The target is a bacterial L-rhamnose mutarotase.

Target sequence: MKTKRYCYSCDLKDDPQLIAEYKEYHAEGNARPAITKSIKDAGIVDMQIFLTGNRMFMIMEVDETFDAQRKAEMDANNPDVQEWEQLMWKYQQSLPWAKNGEKWIELERIFKL

Starting nanobody, numbered sequentially along the chain rather than by an antibody scheme: EVQLVESGGGLVQPGGSLRLSCAASGFTFSKFVMSWVRQAPGKGLEWIGRIEGGGSADYNPSLESLVTISRDNSKNTLYLQMNSLRAEDTATYYCAREVIYFLGYYYELAYWGQGTTVTVSS

This is the structural model for those sequences.
Amino acid sequence: MKTKRYCYSCDLKDDPQLIAEYKEYHAEGNARPAITKSIKDAGIVDMQIFLTGNRMFMIMEVDETFDAQRKAEMDANNPDVQEWEQLMWKYQQSLPWAKNGEKWIELERIFKL
Amino acid sequence: EVQLVESGGGLVQPGGSLRLSCAASGFTFSKFVMSWVRQAPGKGLEWIGRIEGGGSADYNPSLESLVTISRDNSKNTLYLQMNSLRAEDTATYYCAREVIYFLGYYYELAYWGQGTTVTVSS
């Protein structure tokens, strides 16, 4: 299977209790089945989120069926995704350079071995 | 089909109060964040505030003391209470559904060119 990798960044609000709650929502075994299904249905074959301080890094690997605009439309029409994203926004905050409408910002690759 | 229909606008004197309504249909209202925006004559859109499905609201700091957003999920209705109205609050008021997707968000207005007009004049 041929896959592509996308890398994104987003911040959490810099509050230790909020950060701990966010991590708990993503702990192994706590995933909401409807959210996992929405991700897999979009052609995302793997997704990992890393955290240092309040800054997050997400690696997303997608198969050839993935299309970002299609995923955005699927999310718009999925009440379970909307409920989940509403909850996540309580913990997340925009990066300092984010423009209106941006949450996860794609990272520029500046080096590859 | 998503529909949002604003109502409750009209002429009001300075210092008066008005409550606007937004009737929603075509989606699971209780699961979406809803927003109010306004456009004064000859000006751009100004964000008023947002309210989550559970009732928690956030406001434009410049308007926070003048407005209260509420919702009744059993009636699929969004409300904007405005108090101590001033001439500069004259505008067309729109409700919007906030759509959040994996990379970002946007506001979905019910119908371009509609809204409910509030005129504050003595």
């Amino acid at each position: 299977m041929k896959t592509k990798r996308y890398c994104y960044s987003c911040d959490l609000k810099d509050d230790p209790q909020l950060i701990a709650e966010y991590k708990e929502y993503h702990a192994e075994g706590n995933a909401r089945p409807a959210i996992t299904k929405s991700i897999k249905d979009a052609g995302i074959v793997d997704m990992q989120i890393f955290l240092t301080g309040n800054r997050m890094f997400m690696i997303m690997e997608v198969d050839e069926t993935f299309d970002a605009q299609r995923k955005a439309e699927m999310d718009a029409n999925n009440p379970d995704v909307q409920e989940w994203e509403q909850l996540m926004w309580k913990y997340q905050q925009s990066l300092p350079w984010a423009k209106n409408g941006e949450k996860w910002i794609e990272l520029e690759r500046i080096f590859k071995l | 089909e998503v529909q949002l229909v604003e109502s409750g606008g009209g002429l009001v004197q300075p210092g008066g109060s008005l409550r606007l309504s937004c009737a929603a249909s075509g989606f699971t209202f209780s699961k979406f964040v809803m927003s109010w925006v306004r456009q004064a004559p000859g000006k751009g859109l100004e964000w008023i505030g947002r309210i989550e499905g559970g009732g928690s609201a956030d406001y434009n700091p410049s308007l926070e003391s003048l407005v209260t957003i509420s919702r009744d999920n059993s009636k699929n209705t969004l409300y904007l209470q405005m108090n101590s109205l001033r001439a500069e609050d004259t505008a067309t008021y729109y409700c919007a559904r906030e759509v959040i997707y994996f990379l970002g968000y946007y506001y979905e207005l019910a119908y371009w060119g509609q809204g409910t007009t509030v005129t504050v004049s003595s």

All structures and binding effects described here come from computation, not from measurement.

What happens when binder Glu98, in CDR3, is changed to Ile?

Prediction: Computed binding holds steady. Glu98 only grazes target Gln82, and Ile grazes both Gln82 and Trp89, so the charge appears to matter little. Elsewhere, binder Val33 and Arg50 gain packing against target Trp89, while CDR3 loses backbone hydrogen bonds to target Gly101 and Lys103. These shifts may offset each other. The starting design remains the current lead.

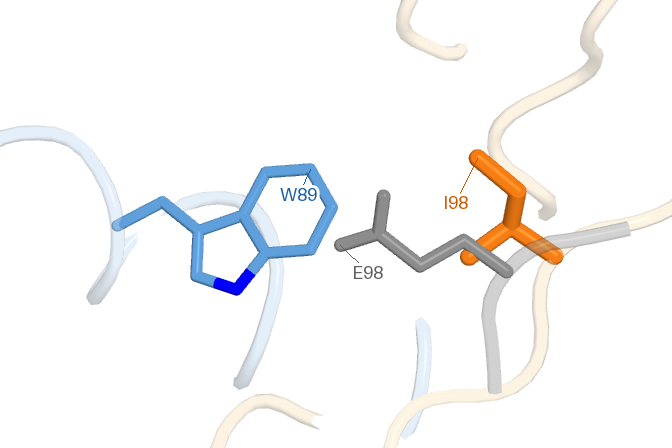
Binder Glu98 to Ile near target Trp89, with the old side chain in gray, the new one in orange and the target in blue. Each close-up shows one of several predicted models, with close polar atoms joined by dashes; only those that persist from model to model count as bonds in the text.

How does the design respond to Gly53 to His in CDR2?

Prediction: Affinity is expected to stay about the same. His keeps the backbone hydrogen bond that Gly53 makes to target Gln86, and its side chain adds packing and a hydrogen bond with that residue. A new polar contact may merely replace one with water, which could explain the lack of gain. The replacement is not kept.

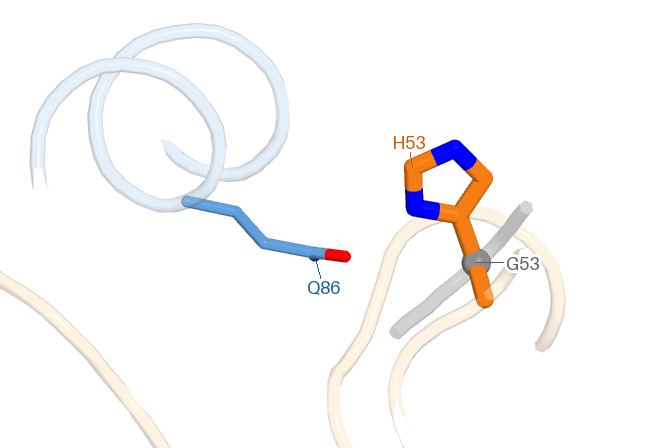
Binder Gly53 to His beside target Gln86.

What comes of pairing Gly53 to Asp in CDR2 with Tyr101 to Gln in CDR3?

Prediction: Computed binding goes down sharply, and the pair is dropped. In the current lead, the Gly53 backbone bonds to target Gln86 and Tyr101 rests against Ala72 and Asp75 on a target helix. The candidate cannot be placed reliably, so its contacts are unknown. Losing the aromatic ring or adding a negative charge near an acidic surface could each be responsible.

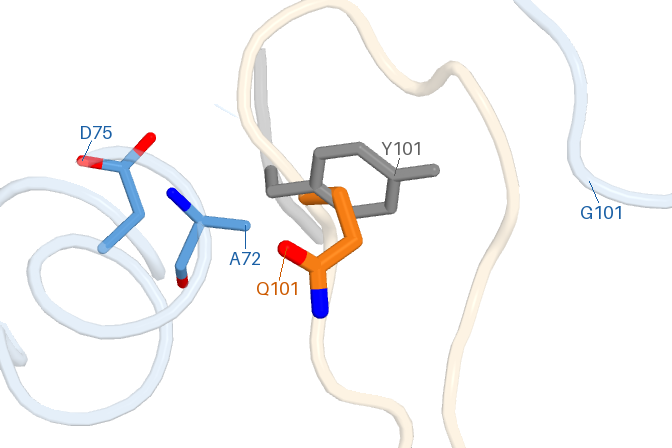
Binder Tyr101 to Gln, with target Ala72, Asp75 and Gly101.

What does Leu103 to Pro do in the binder's CDR3?

Prediction: Computed binding is essentially unchanged. Leu103 lies against target Tyr8 and forms backbone hydrogen bonds with target Lys103 and Trp104. Pro, which has no backbone NH, loses the bond to Lys103 but keeps the other contacts and adds packing against target Met58 and Trp104. Neighbouring binder Phe102 also exchanges some partners. The added nonpolar contact may make up for the lost bond, and the current lead stands.

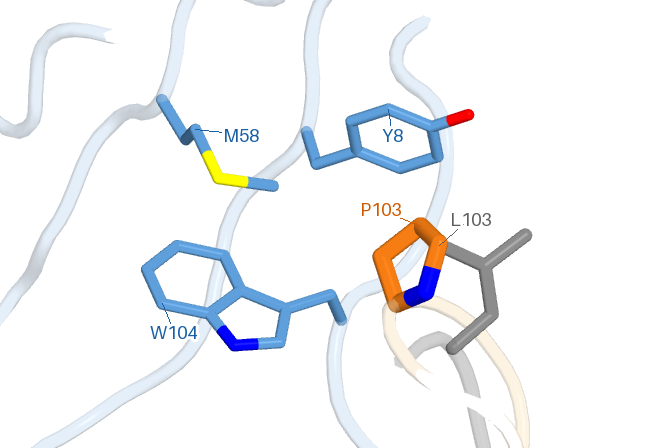
Binder Leu103 to Pro among target Tyr8, Met58 and Trp104.

How does a candidate with Thr28 to Ala in CDR1 and Ile100 to Thr in CDR3 fare?

Prediction: The pair is expected to reduce affinity and is not kept. In the current lead, Thr28 touches target Pro79, while Ile100 lies against target Glu85 and Lys103 and bonds through its backbone to Gln82. No dependable bound structure emerges for the candidate. The smaller, more polar Thr may fill the space of Ile100 poorly, though this pair alone cannot separate the two effects.

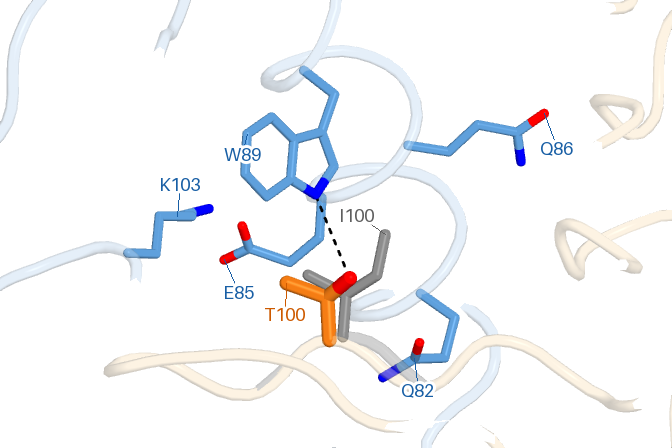
Binder Ile100 to Thr, with target Gln82, Glu85, Gln86, Trp89 and Lys103.

What about binder Thr28 to Ala on its own?

Prediction: No real change in affinity is expected. Ala touches target Pro79 just as Thr does, so the hydroxyl seems dispensable. This points to Ile100 to Thr, alone or in combination, as the source of the previous loss. The current lead keeps Thr28.

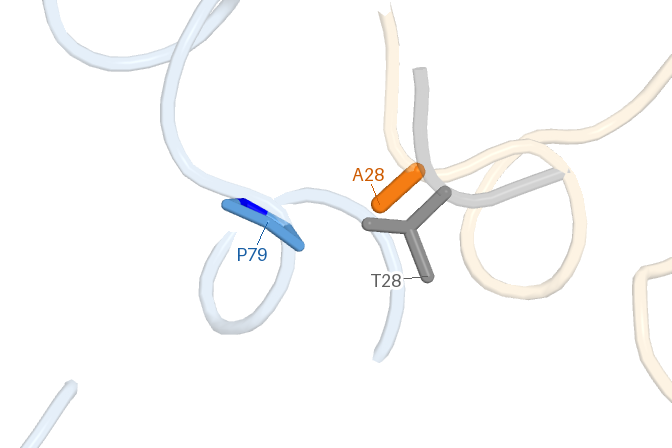
Binder Thr28 to Ala next to target Pro79.

What follows from Lys31 to Tyr in CDR1 together with Tyr101 to Ile in CDR3?

Prediction: Computed binding goes down a long way, so neither is adopted. Lys31 in the current lead forms a salt bridge with target Glu83, lies against Pro79 and bonds through its backbone to Gln86. The candidate's placement is uncertain, but Tyr cannot supply that positive charge, and Ile lacks the flat ring that Tyr101 presents to target Ala72 and Asp75. Either loss could matter.

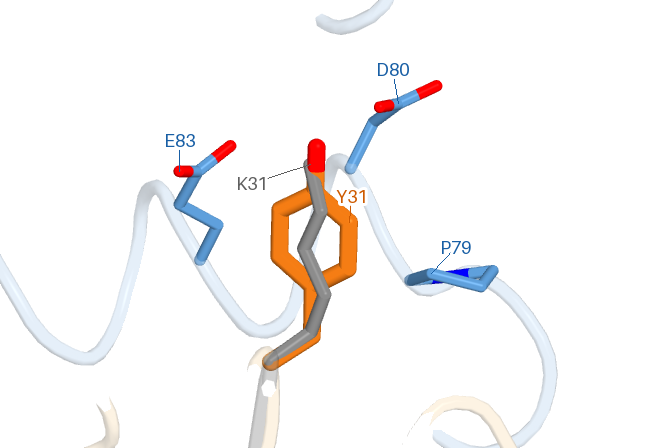
Binder Lys31 to Tyr, with the variant laid onto the earlier design's pose near target Pro79, Asp80 and Glu83.

And if binder Lys31 to Tyr is paired with Tyr101 to Met?

Prediction: This too is expected to reduce affinity greatly, and it is set aside. Again the model settles on no trustworthy arrangement. Flexible Met in place of branched Ile does not rescue the design. Both candidates remove the charge facing target Glu83 and the ring facing target Ala72, so the cost cannot be assigned to either position.

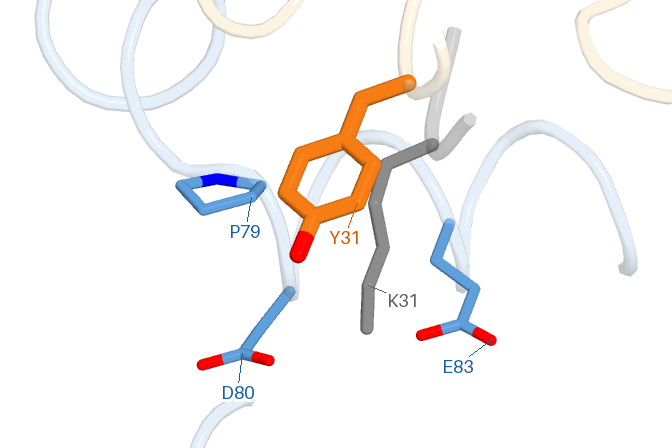
Binder Lys31 to Tyr, with target Pro79, Asp80 and Glu83.

What is the effect of Phe102 to Asp in CDR3?

Prediction: Computed binding stays roughly level. Phe102 nestles among target Met60, Phe66, Ala68 and Lys71, with a backbone hydrogen bond to Asp75. Asp instead forms a salt bridge with target Lys71 and a backbone bond with Trp104, while sitting close to the like charges of Asp75 and Glu85. Binder Leu103 takes over the packing against Met60 and Lys71 but loses its backbone bonds. The loop seems able to rearrange and compensate. The current lead retains Phe102.

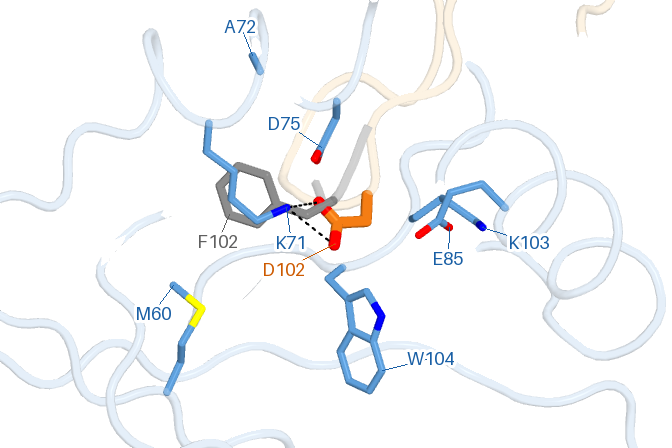
Binder Phe102 to Asp among target Met60, Lys71, Asp75, Glu85 and Trp104.

How does Phe32 to Thr in CDR1 play out?

Prediction: Computed binding goes down. The Phe32 ring lies against Gln82 on a target helix, whereas the Thr candidate has no reliable bound position. A short, branched side chain probably cannot cover the glutamine as a ring does. The replacement is discarded.

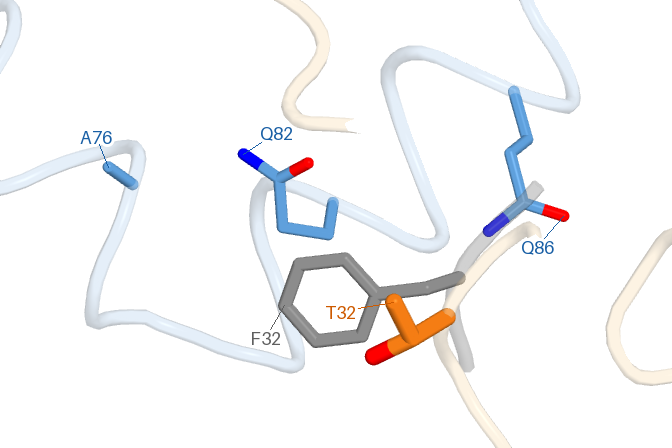
Binder Phe32 to Thr, with target Ala76, Gln82 and Gln86.

What does binder Phe32 to Gly do?

Prediction: This replacement is also expected to reduce affinity, leaving the current lead unchanged. Gly has no side chain to lay against target Gln82 and may loosen CDR1. The modelled complex is too uncertain to show new contacts, but the result fits the idea that this position needs the ring's surface.

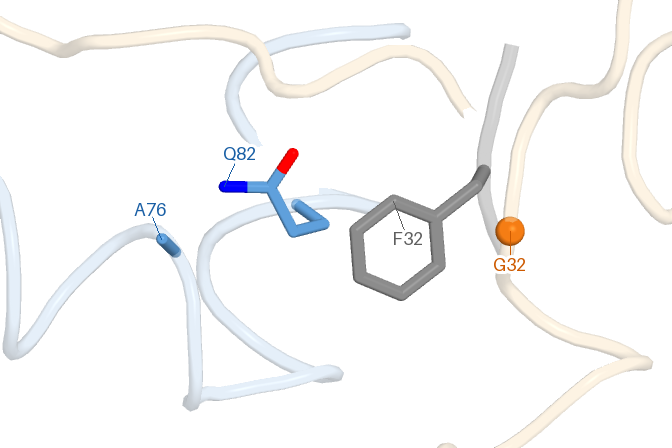
Binder Phe32 to Gly, with target Ala76 and Gln82.

What happens with binder Phe32 to Tyr?

Prediction: Computed binding goes up. Tyr preserves the packing against target Gln82 and adds a hydrogen bond to the backbone of target Ala76. Since Tyr differs from Phe only by a hydroxyl, that bond is the likely source of the gain, with the ring holding the polar group in place. This candidate becomes the current lead, and Tyr32 is carried forward.

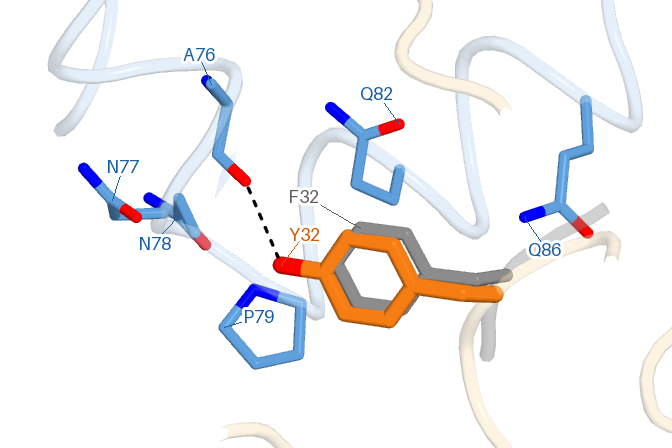
Binder Phe32 to Tyr, surrounded by target Ala76, Asn77, Asn78, Pro79, Gln82 and Gln86.

How does the binder fare with Tyr32 to Leu in CDR1 plus Leu103 to Trp in CDR3?

Prediction: Together they are expected to reduce affinity severely, and both are dropped. Leu lacks the ring and hydroxyl with which Tyr32 engages target Gln82 and Ala76. Trp may also be too bulky for the spot that Leu103 occupies beside target Tyr8. Without a credible structure for the candidate, neither explanation can be singled out.

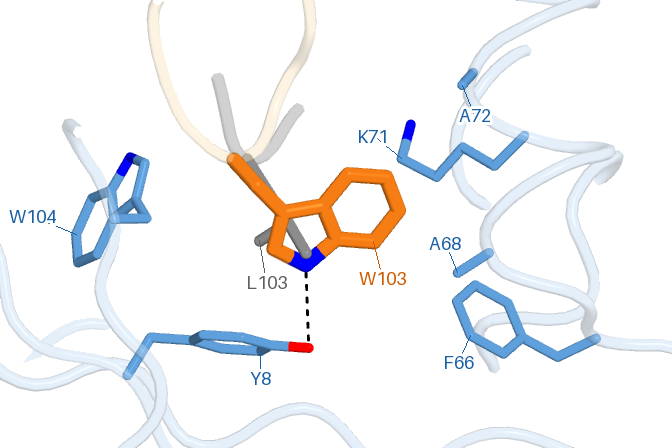
Binder Leu103 to Trp, with target Tyr8, Phe66, Ala68, Lys71, Ala72 and Trp104.

What results from binder Leu103 to Tyr alone?

Prediction: Computed binding goes down. Leu103 contacts target Tyr8 and pairs its backbone with target Lys103 and Trp104, whereas Tyr loses all of this and merely brushes target Ala68 and Trp104. Binder Ile100, Tyr101 and Phe102 each give up some packing too. The large ring probably fits poorly and displaces the loop, something compact Pro largely avoids. Leu103 stays.

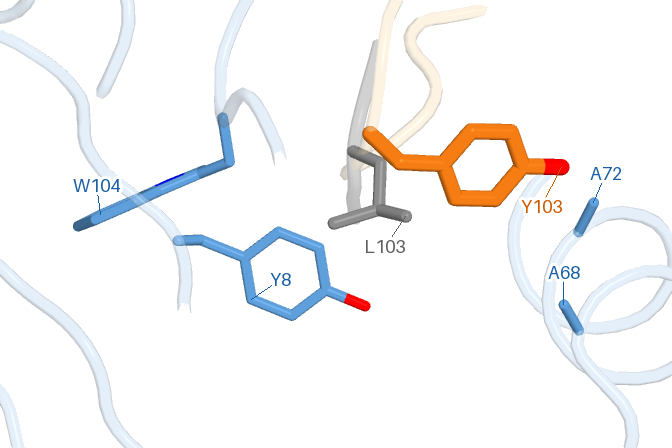
Binder Leu103 to Tyr near target Tyr8, Ala68, Ala72 and Trp104.

What if Val99 to Leu and Leu103 to His are combined in CDR3?

Prediction: Computed binding goes down steeply, and the current lead stands. Val99 ordinarily sits against target Ala76, and Leu103 against target Tyr8, but the candidate's contacts cannot be established. The longer Leu may crowd the target helix, and a polar ring may suit position 103 badly. The pair does not reveal which matters more.

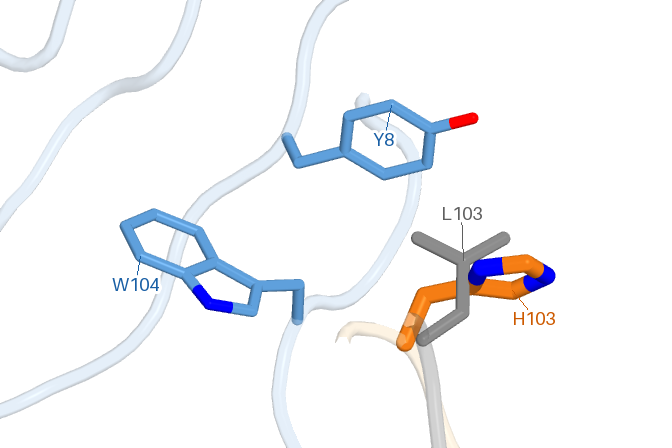
Binder Leu103 to His, with target Tyr8 and Trp104.

What comes of Glu98 to Ile together with Tyr101 to Trp, both in CDR3?

Prediction: The pair is expected to enhance affinity greatly. Ile98, like Glu, only skims target Gln82. Trp101 keeps the contacts of Tyr with target Ala72 and Asp75 and extends along the helix to Ala68 and Lys71. Binder Phe102 leaves target Phe66 and Ala68, gaining Tyr8, Met58 and a backbone hydrogen bond with Trp104, while binder Ile100 loses touch with target Lys103.

The broader ring is a plausible main cause, since Glu98 to Ile alone makes little difference in the starting design. Trp is not tested alone, however, so cooperation remains possible. Both replacements join Tyr32 in the current lead.

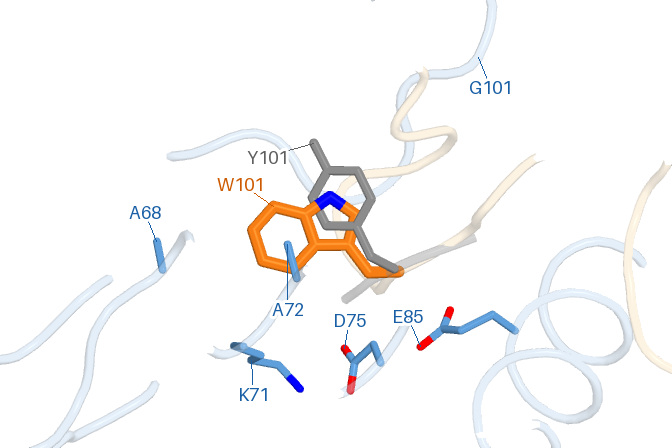
Binder Tyr101 to Trp, with target Ala68, Lys71, Ala72, Asp75, Glu85 and Gly101.

How does the binder respond to Gly104 to Asn with Tyr105 to His in CDR3?

Prediction: Computed binding goes down by a wide margin, and the pair is rejected. The local contacts do not explain it. Asn, like Gly104, lightly touches target Gly101, Glu102 and Lys103, and His keeps the packing and backbone bond of Tyr105 with target Gly101. The losses lie elsewhere: binder Thr28 leaves target Pro79, binder Tyr106 loses its hydrogen bond to target Gln69, and binder Leu109 leaves target Ala72. A change in loop shape may shift how the whole nanobody sits.

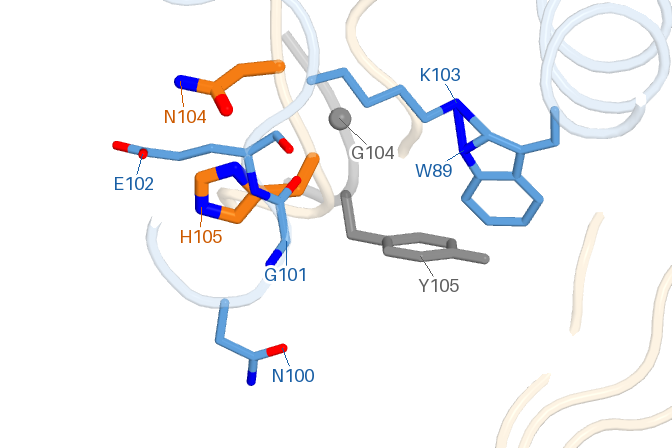
Binder Gly104 to Asn and Tyr105 to His, with target Trp89, Asn100, Gly101, Glu102 and Lys103.

The best design overall carries Phe32 to Tyr, Glu98 to Ile and Tyr101 to Trp. Its predicted binding is far stronger than that of the start, and its interface is modelled with confidence.

Final sequence: EVQLVESGGGLVQPGGSLRLSCAASGFTFSKYVMSWVRQAPGKGLEWIGRIEGGGSADYNPSLESLVTISRDNSKNTLYLQMNSLRAEDTATYYCARIVIWFLGYYYELAYWGQGTTVTVSS

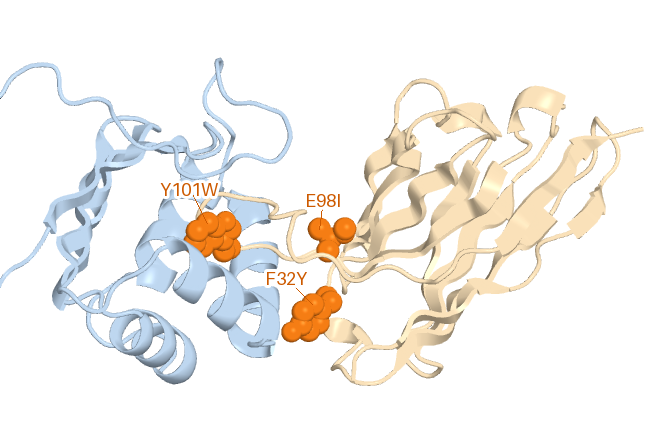
The whole final complex, with the target in pale blue, the binder in pale orange and the side chains that differ from the start as orange spheres.

The predictions favor a binder that lays aromatic rings against the target's helices. At binder position 32 they prefer Tyr, which covers target Gln82 and bonds to the Ala76 backbone. At position 101 they prefer Trp, tested alongside Ile98, spanning target Ala68, Lys71, Ala72 and Asp75. Position 103 appears to need a nonaromatic, nonpolar side chain such as Leu or Pro, which can meet target Tyr8 while the backbone pairs with the target loop around Lys103 and Trp104. Evidence from paired replacements also supports keeping binder Ile100 against target Glu85, and positively charged Lys31 opposite target Asp80 and Glu83.

Binder positions 28, 53, 98 and 102 each tolerate the single replacement tried there, without a predicted gain. The predictions argue against small residues at position 32 and aromatic rings at 103. Less certainly, because the changes come in pairs, they also argue against removing the ring at 101, lengthening Val99, or replacing binder Gly104 and Tyr105 together.